Mutating a minibinder against an Eggerthella XRE family regulator

Our target is an XRE family transcriptional regulator from Eggerthella, or possibly one domain of it: MLGENVRRMRSYSNITKTRLALMVSIGRPLLNRIEDGTADVRLSVVTKLADSLATTPSFLLAKHSDEDIRHEIAHRKASSPVAAVRHARFY

Our starting design is a minibinder of 93 residues: MSNNEKGKLAIAFALKLANENASLMTPEQIEELLDAMAPLMDKITAIEESSGANVTEAQYQSGAQSIYETMKKIPGSEKMAEDFLAKLEELEQ

The site centers on a target loop, Ser25, Ile26 and Gly27, between two helices. One helix offers the hydrophobic Leu22 and Met23, and the other presents Arg28, Pro29, Leu30 and Arg33. The binder lays its second helix across this surface, with help from its first, and also touches Phe90 near the end of the target chain.

Every structure and binding outcome we discuss is computed, and none is measured. Each step mutates the best design so far, which we call the parent, and is judged against it.

Step 1. For the binder carrying p.Met41Ser, predicted association with the target is strongly disfavored relative to the parent. Met41, on the binder's second helix, rests against target Ser25 and Ile26. With serine, no reliable placement of the binder emerges. A short polar side chain probably cannot cover the loop as methionine does.

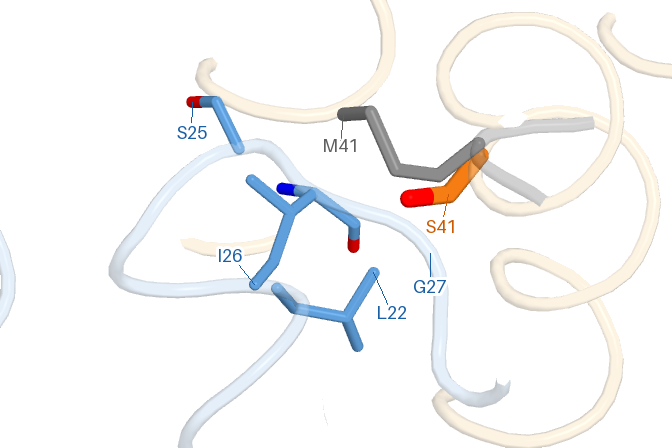
The p.Met41Ser variant is laid onto the parent's pose, with the old side chain gray, the new one orange, and target Leu22, Ser25, Ile26 and Gly27 blue. The close-ups each come from a single predicted structure, whose polar contacts are dashed; the text counts only contacts that most of the models share.

Step 2. Within the binder, p.Asp42Pro sharply decreases predicted affinity. Asp42, also on the second helix, forms a salt bridge with target Arg28, hydrogen bonds to its backbone, and sits against both Arg28 and Pro29. The proline variant has no dependable pose. Proline can make neither polar interaction and may also distort the helix.

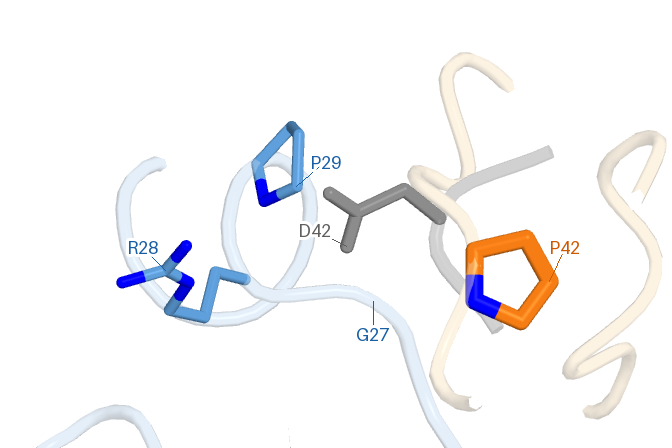
Here p.Asp42Pro appears beside target Gly27, Arg28 and Pro29.

Step 3. We turn to p.Met37Gln + p.Thr45Gln: modelled binding worsens greatly. On the parent's second helix, Met37 touches target Leu22, while Thr45 meets target Ile26 and Leu30 and hydrogen bonds to the Gly27 backbone. The variant's placement is uncertain. Polar amides may suit these hydrophobic neighbors poorly, but this pair cannot tell us which mutation is responsible.

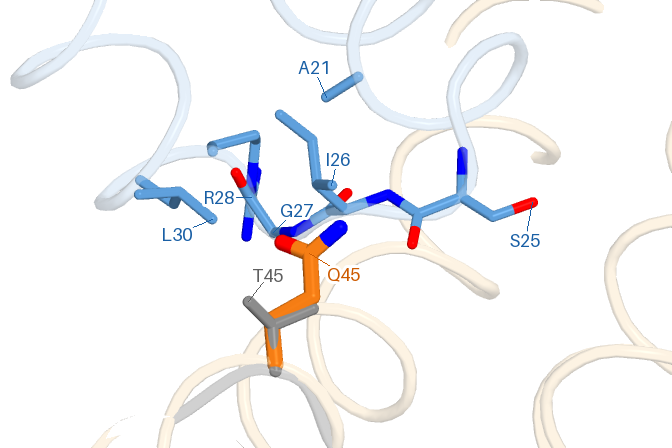
The p.Thr45Gln mutation is overlaid on the parent's pose near target Ile26, Gly27 and Leu30.

Step 4. We assess p.Gln65Lys, and the computed verdict is beneficial. Position 65 lies on the binder's third helix, where neither glutamine nor lysine keeps a steady contact with the target. The contacts therefore do not explain the gain. Lys65 is carried forward in the new parent.

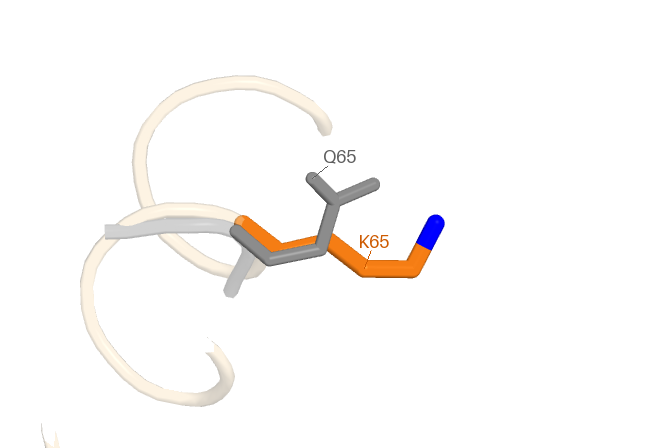
This view shows p.Gln65Lys, with no target residue near enough to draw.

Step 5. With p.Asp42Tyr, predicted association is heavily disfavored relative to the parent. A large neutral ring replaces the small carboxylate that engages target Arg28, and no convincing complex results. Lost charge and added bulk could both contribute.

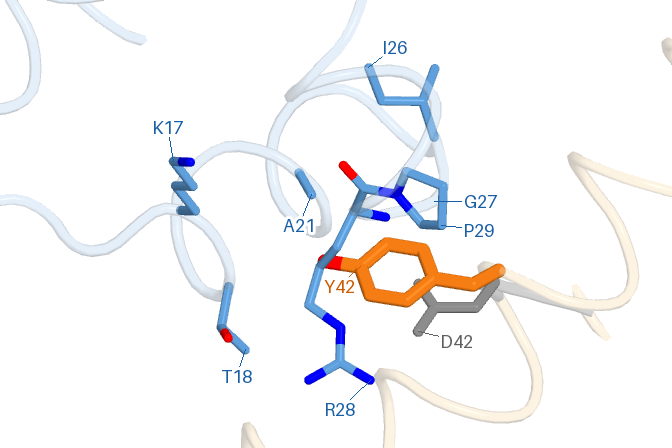
The p.Asp42Tyr variant is set on the parent's pose, near target Ile26, Gly27, Arg28 and Pro29.

Step 6. The p.Leu15Val change lowers the binder's expected affinity. From the first helix, Leu15 reaches target Leu22, Met23 and Phe90 in this parent, whereas valine only grazes Leu22. Both side chains are hydrophobic, so the likely problem is reach, valine being a carbon shorter. We keep leucine.

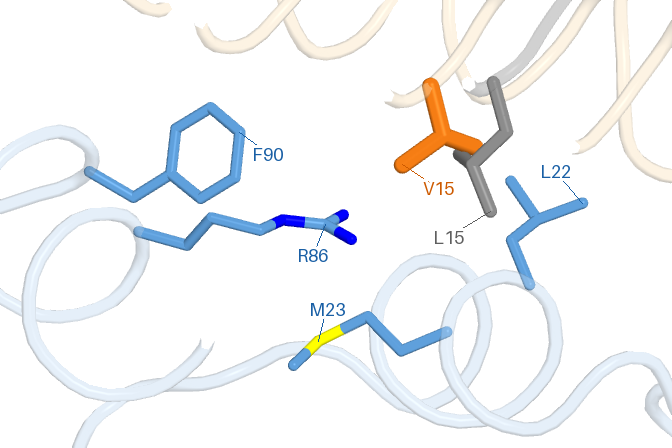
We see p.Leu15Val with target Leu22, Met23, Arg86 and Phe90.

Step 7. Next comes p.Asp42Glu: predicted binding worsens severely. Glutamate keeps the negative charge that pairs with target Arg28, yet the binder can no longer be placed with confidence. Charge alone seems insufficient. Aspartate's length may be what lets it meet the arginine's side chain and backbone together.

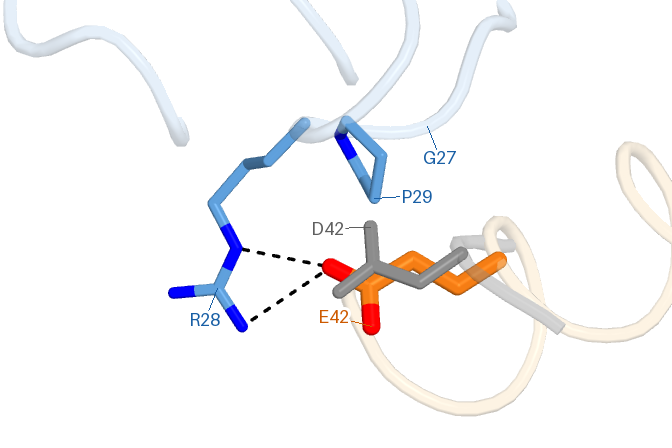
Target Gly27, Arg28 and Pro29 are drawn around p.Asp42Glu.

Step 8. For p.Ala22Met, the computed verdict is essentially neutral. Ala22, on the binder's first helix, lies against target Arg89, and methionine does the same. The longer side chain finds no additional partner, which may be why so little changes. The parent keeps alanine.

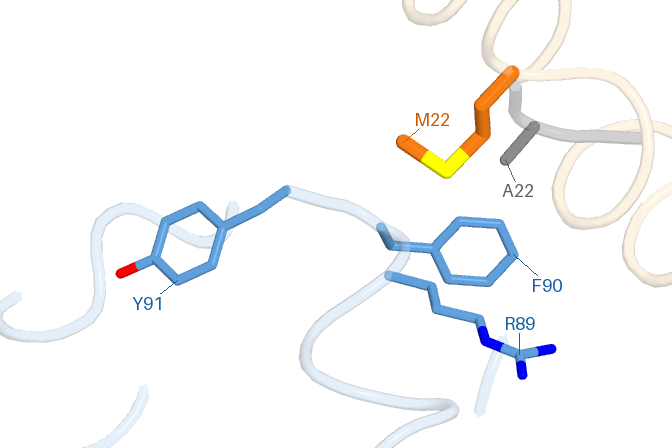
Here p.Ala22Met is shown with target Arg89, Phe90 and Tyr91.

Step 9. For the binder carrying p.Met41Ile + p.Asp42Tyr, modelled association is far less favorable than for the parent. These mutations disturb both the packing against target Ser25 and Ile26 and the pairing with Arg28, leaving no trustworthy pose. Tyrosine was already damaging alone, so we learn little about isoleucine.

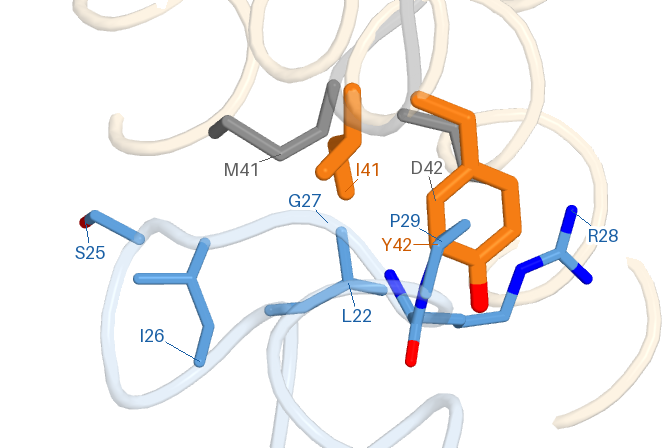
Both p.Met41Ile + p.Asp42Tyr are laid onto the parent's pose, by target Ser25, Ile26, Arg28 and Pro29.

Step 10. Within the binder, p.Met37Tyr decreases predicted affinity. Methionine and tyrosine both lean on target Leu22, so the contacts alone do not account for the loss. Perhaps a flexible chain fits around that leucine better than a rigid ring does. Met37 stays.

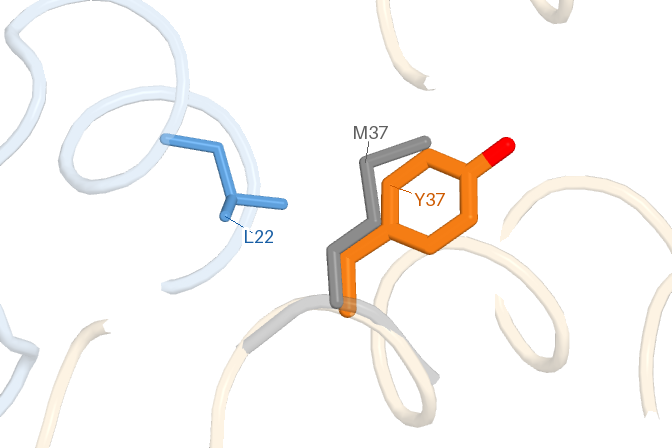
This close-up shows p.Met37Tyr next to target Leu22.

Step 11. Now consider p.Asp42Trp: computed binding becomes much worse. Tryptophan has no negative charge to offer target Arg28, and its double ring is probably hard to fit where aspartate approaches the target backbone. The variant yields no credible bound arrangement.

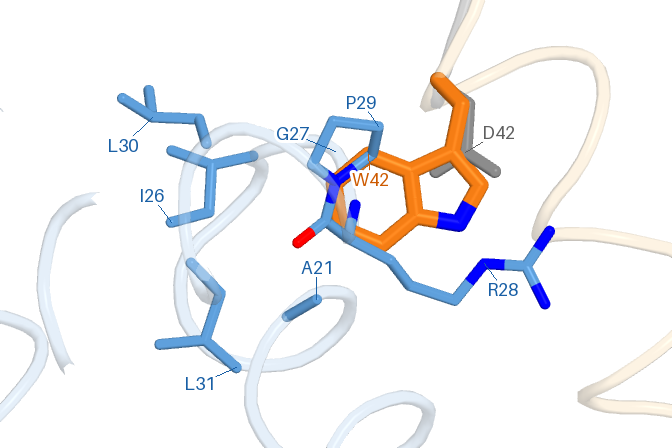
The p.Asp42Trp variant is superposed on the parent's pose, among target Gly27, Arg28, Pro29 and Leu30.

Step 12. We assess p.Thr45Gln alone, and the predicted verdict is strongly detrimental. Thr45 hydrogen bonds to the backbone of target Gly27 and touches Leu30. Glutamine contacts both residues but loses the hydrogen bond, which suggests that threonine's closely held hydroxyl matters. This mutation could have been enough to cause the loss in step 3.

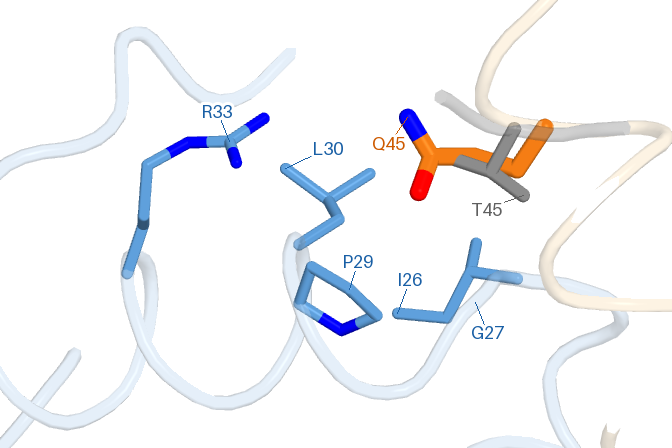
We see p.Thr45Gln with target Ile26, Gly27, Pro29, Leu30 and Arg33.

Step 13. For the binder carrying p.Ala18Ser + p.Glu49Arg, predicted association is favored over the parent. On the first helix, Ala18 brushes target Phe90, while serine has no lasting contact, and binder Leu15 also lets go of Phe90. On the second helix, Arg49 still lies against target Leu30, but Glu49's salt bridge with target Arg33 gives way to two neighboring positive charges. These contacts do not explain the gain, and neither mutation can take the credit alone. Both enter the new parent.

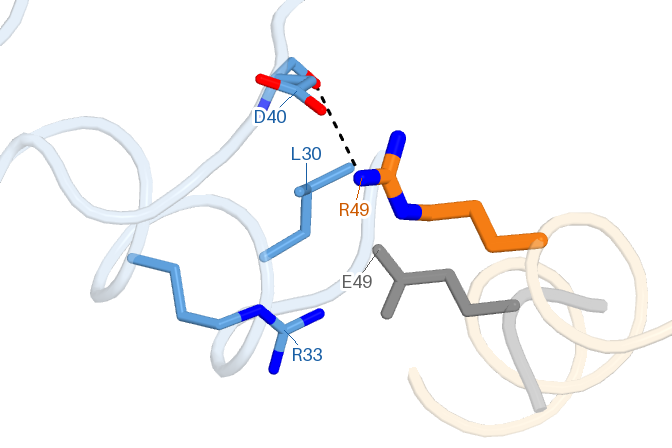
The p.Glu49Arg mutation is shown with target Leu30, Arg33 and Asp40.

Step 14. In this parent, p.Asp42Glu greatly reduces expected affinity. Asp42 still holds target Arg28 by both side chain and backbone, and glutamate again leaves the pose unresolved. The apparent need for the shorter acid survives the changes elsewhere.

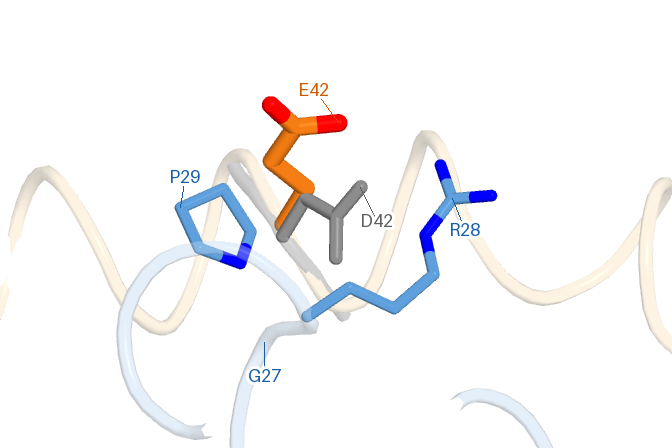
The p.Asp42Glu variant is placed on the parent's pose beside target Gly27, Arg28 and Pro29.

Step 15. We move to p.Ile30Leu: modelled binding worsens drastically. Ile30, on the binder's second helix, rests against target Tyr91 in this parent. Leucine finds no stable partner, the binder shifts, and its Leu34 loses contact with target Arg19. Since the two side chains differ only in branching, leucine's shape may fit the parent's pose poorly.

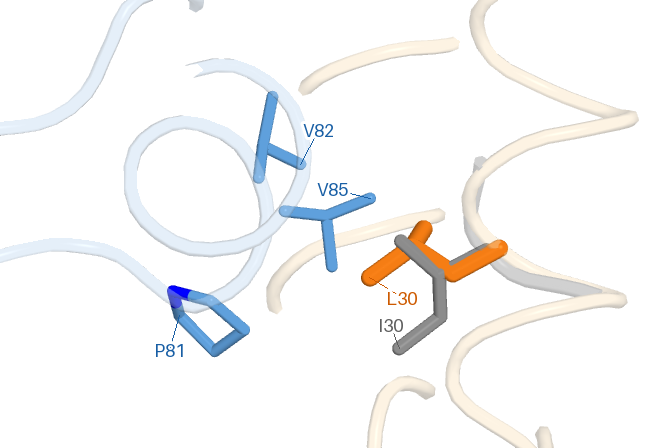
For p.Ile30Leu, the parent binder is laid onto the variant's pose, with target Pro81, Val82 and Val85.

Step 16. For p.Thr45Glu, the computed verdict is highly detrimental. Threonine nestles against target Gly27 and Leu30 and bonds to the Gly27 backbone, whereas glutamate gives no reliable complex. As with glutamine, a longer side chain lacking the hydroxyl seems ill suited to this close approach.

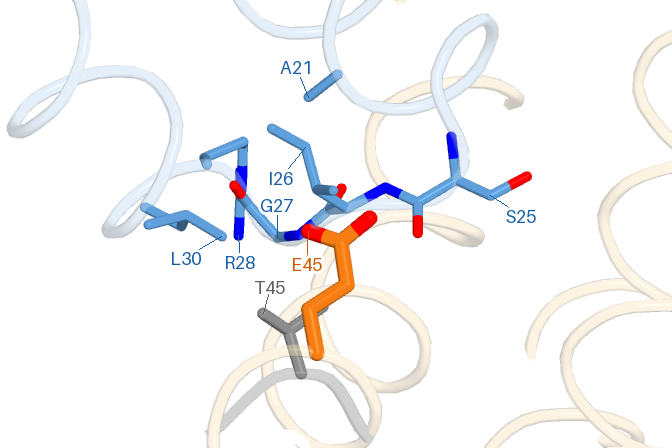
The p.Thr45Glu variant is overlaid on the parent's pose near target Ile26, Gly27, Arg28 and Leu30.

Step 17. With p.Ala22Gly + p.Asp42Lys, predicted association is strongly disfavored relative to the parent. Binder Ala22 only skims target Arg89, while Asp42 pairs with target Arg28, and with both replaced the binder's position is uncertain. Lysine would face a like charge and is the likelier cause, although glycine may also loosen the first helix.

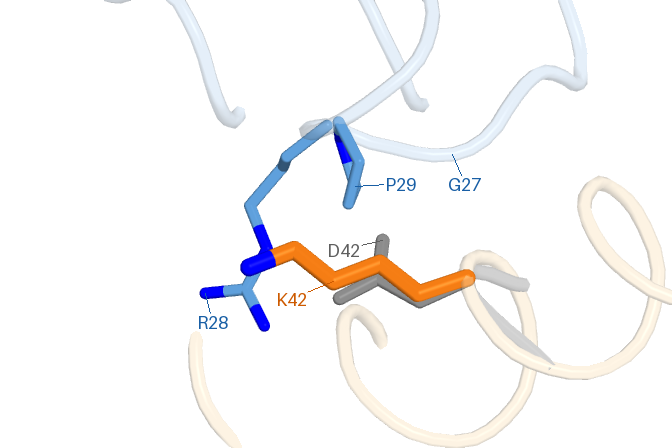
The p.Asp42Lys mutation is drawn on the parent's pose with target Gly27, Arg28 and Pro29.

Step 18. Within the binder, p.Ile30Glu increases predicted affinity. Position 30 trades its packing against target Tyr91 for a salt bridge with target Arg19. Leucine also gave up Tyr91 but gained no partner, so the new charge pair plausibly explains the difference. Glu30 is carried forward.

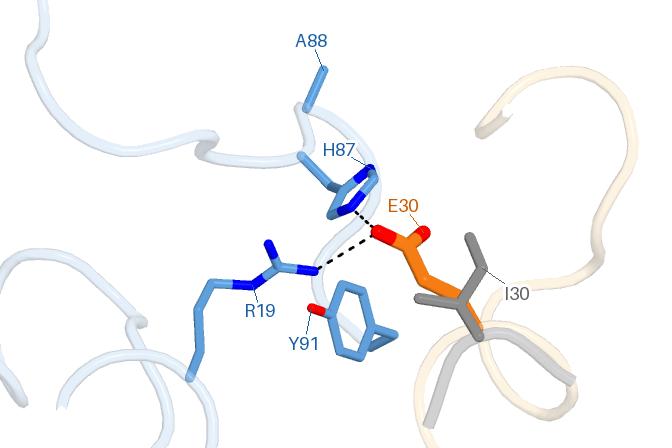
Here p.Ile30Glu appears with target Arg19, His87, Ala88 and Tyr91.

The best design of the series carries p.Ala18Ser + p.Ile30Glu + p.Glu49Arg + p.Gln65Lys. Its predicted binding ranks far above that of the starting design, and its interface is modelled with confidence.

Its sequence is: MSNNEKGKLAIAFALKLSNENASLMTPEQEEELLDAMAPLMDKITAIERSSGANVTEAQYQSGAKSIYETMKKIPGSEKMAEDFLAKLEELEQ

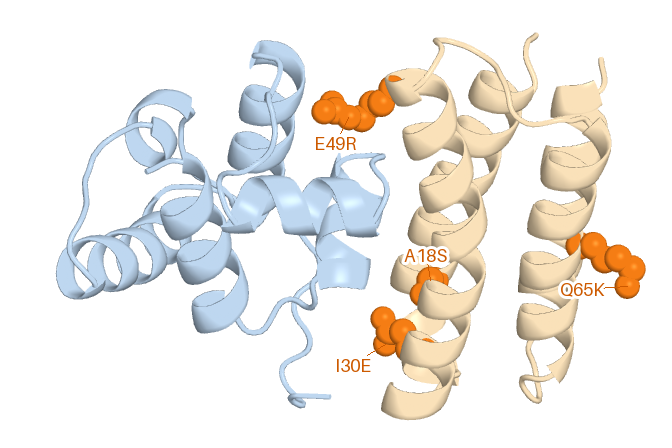
The whole final complex shows the target in pale blue, the binder in pale orange, and side chains that differ from the start as orange spheres.

So what does this target want from a binder? The predictions favor a helix that presents Met41, Asp42 and Thr45 to the target's loop and the helix just after it. Position 42 calls for aspartate, which engages both the charge and the backbone of target Arg28. Position 45 favors threonine, small and able to hydrogen bond to the backbone of target Gly27. At position 41, methionine's long hydrophobic chain is much preferred to serine over target Ser25 and Ile26.

Around that center, the predictions favor nonpolar side chains with enough reach to cover target Leu22 and Met23: binder Leu15 meets both, and Leu34 and Met37 join it on Leu22. At binder position 30, they favor an acid that can pair with target Arg19. Ser18, Arg49 and Lys65 belong to the best binder too, although contacts do not explain their benefit and the first two were only tried together.

The predictions argue against replacing Asp42, even with glutamate, and against lengthening Thr45 to glutamine or glutamate. They also disfavor serine at binder position 41, valine at 15, tyrosine at 37 and leucine at 30. On this surface, length and shape appear to count as much as chemical class, so even a conservative mutation can be costly for predicted binding.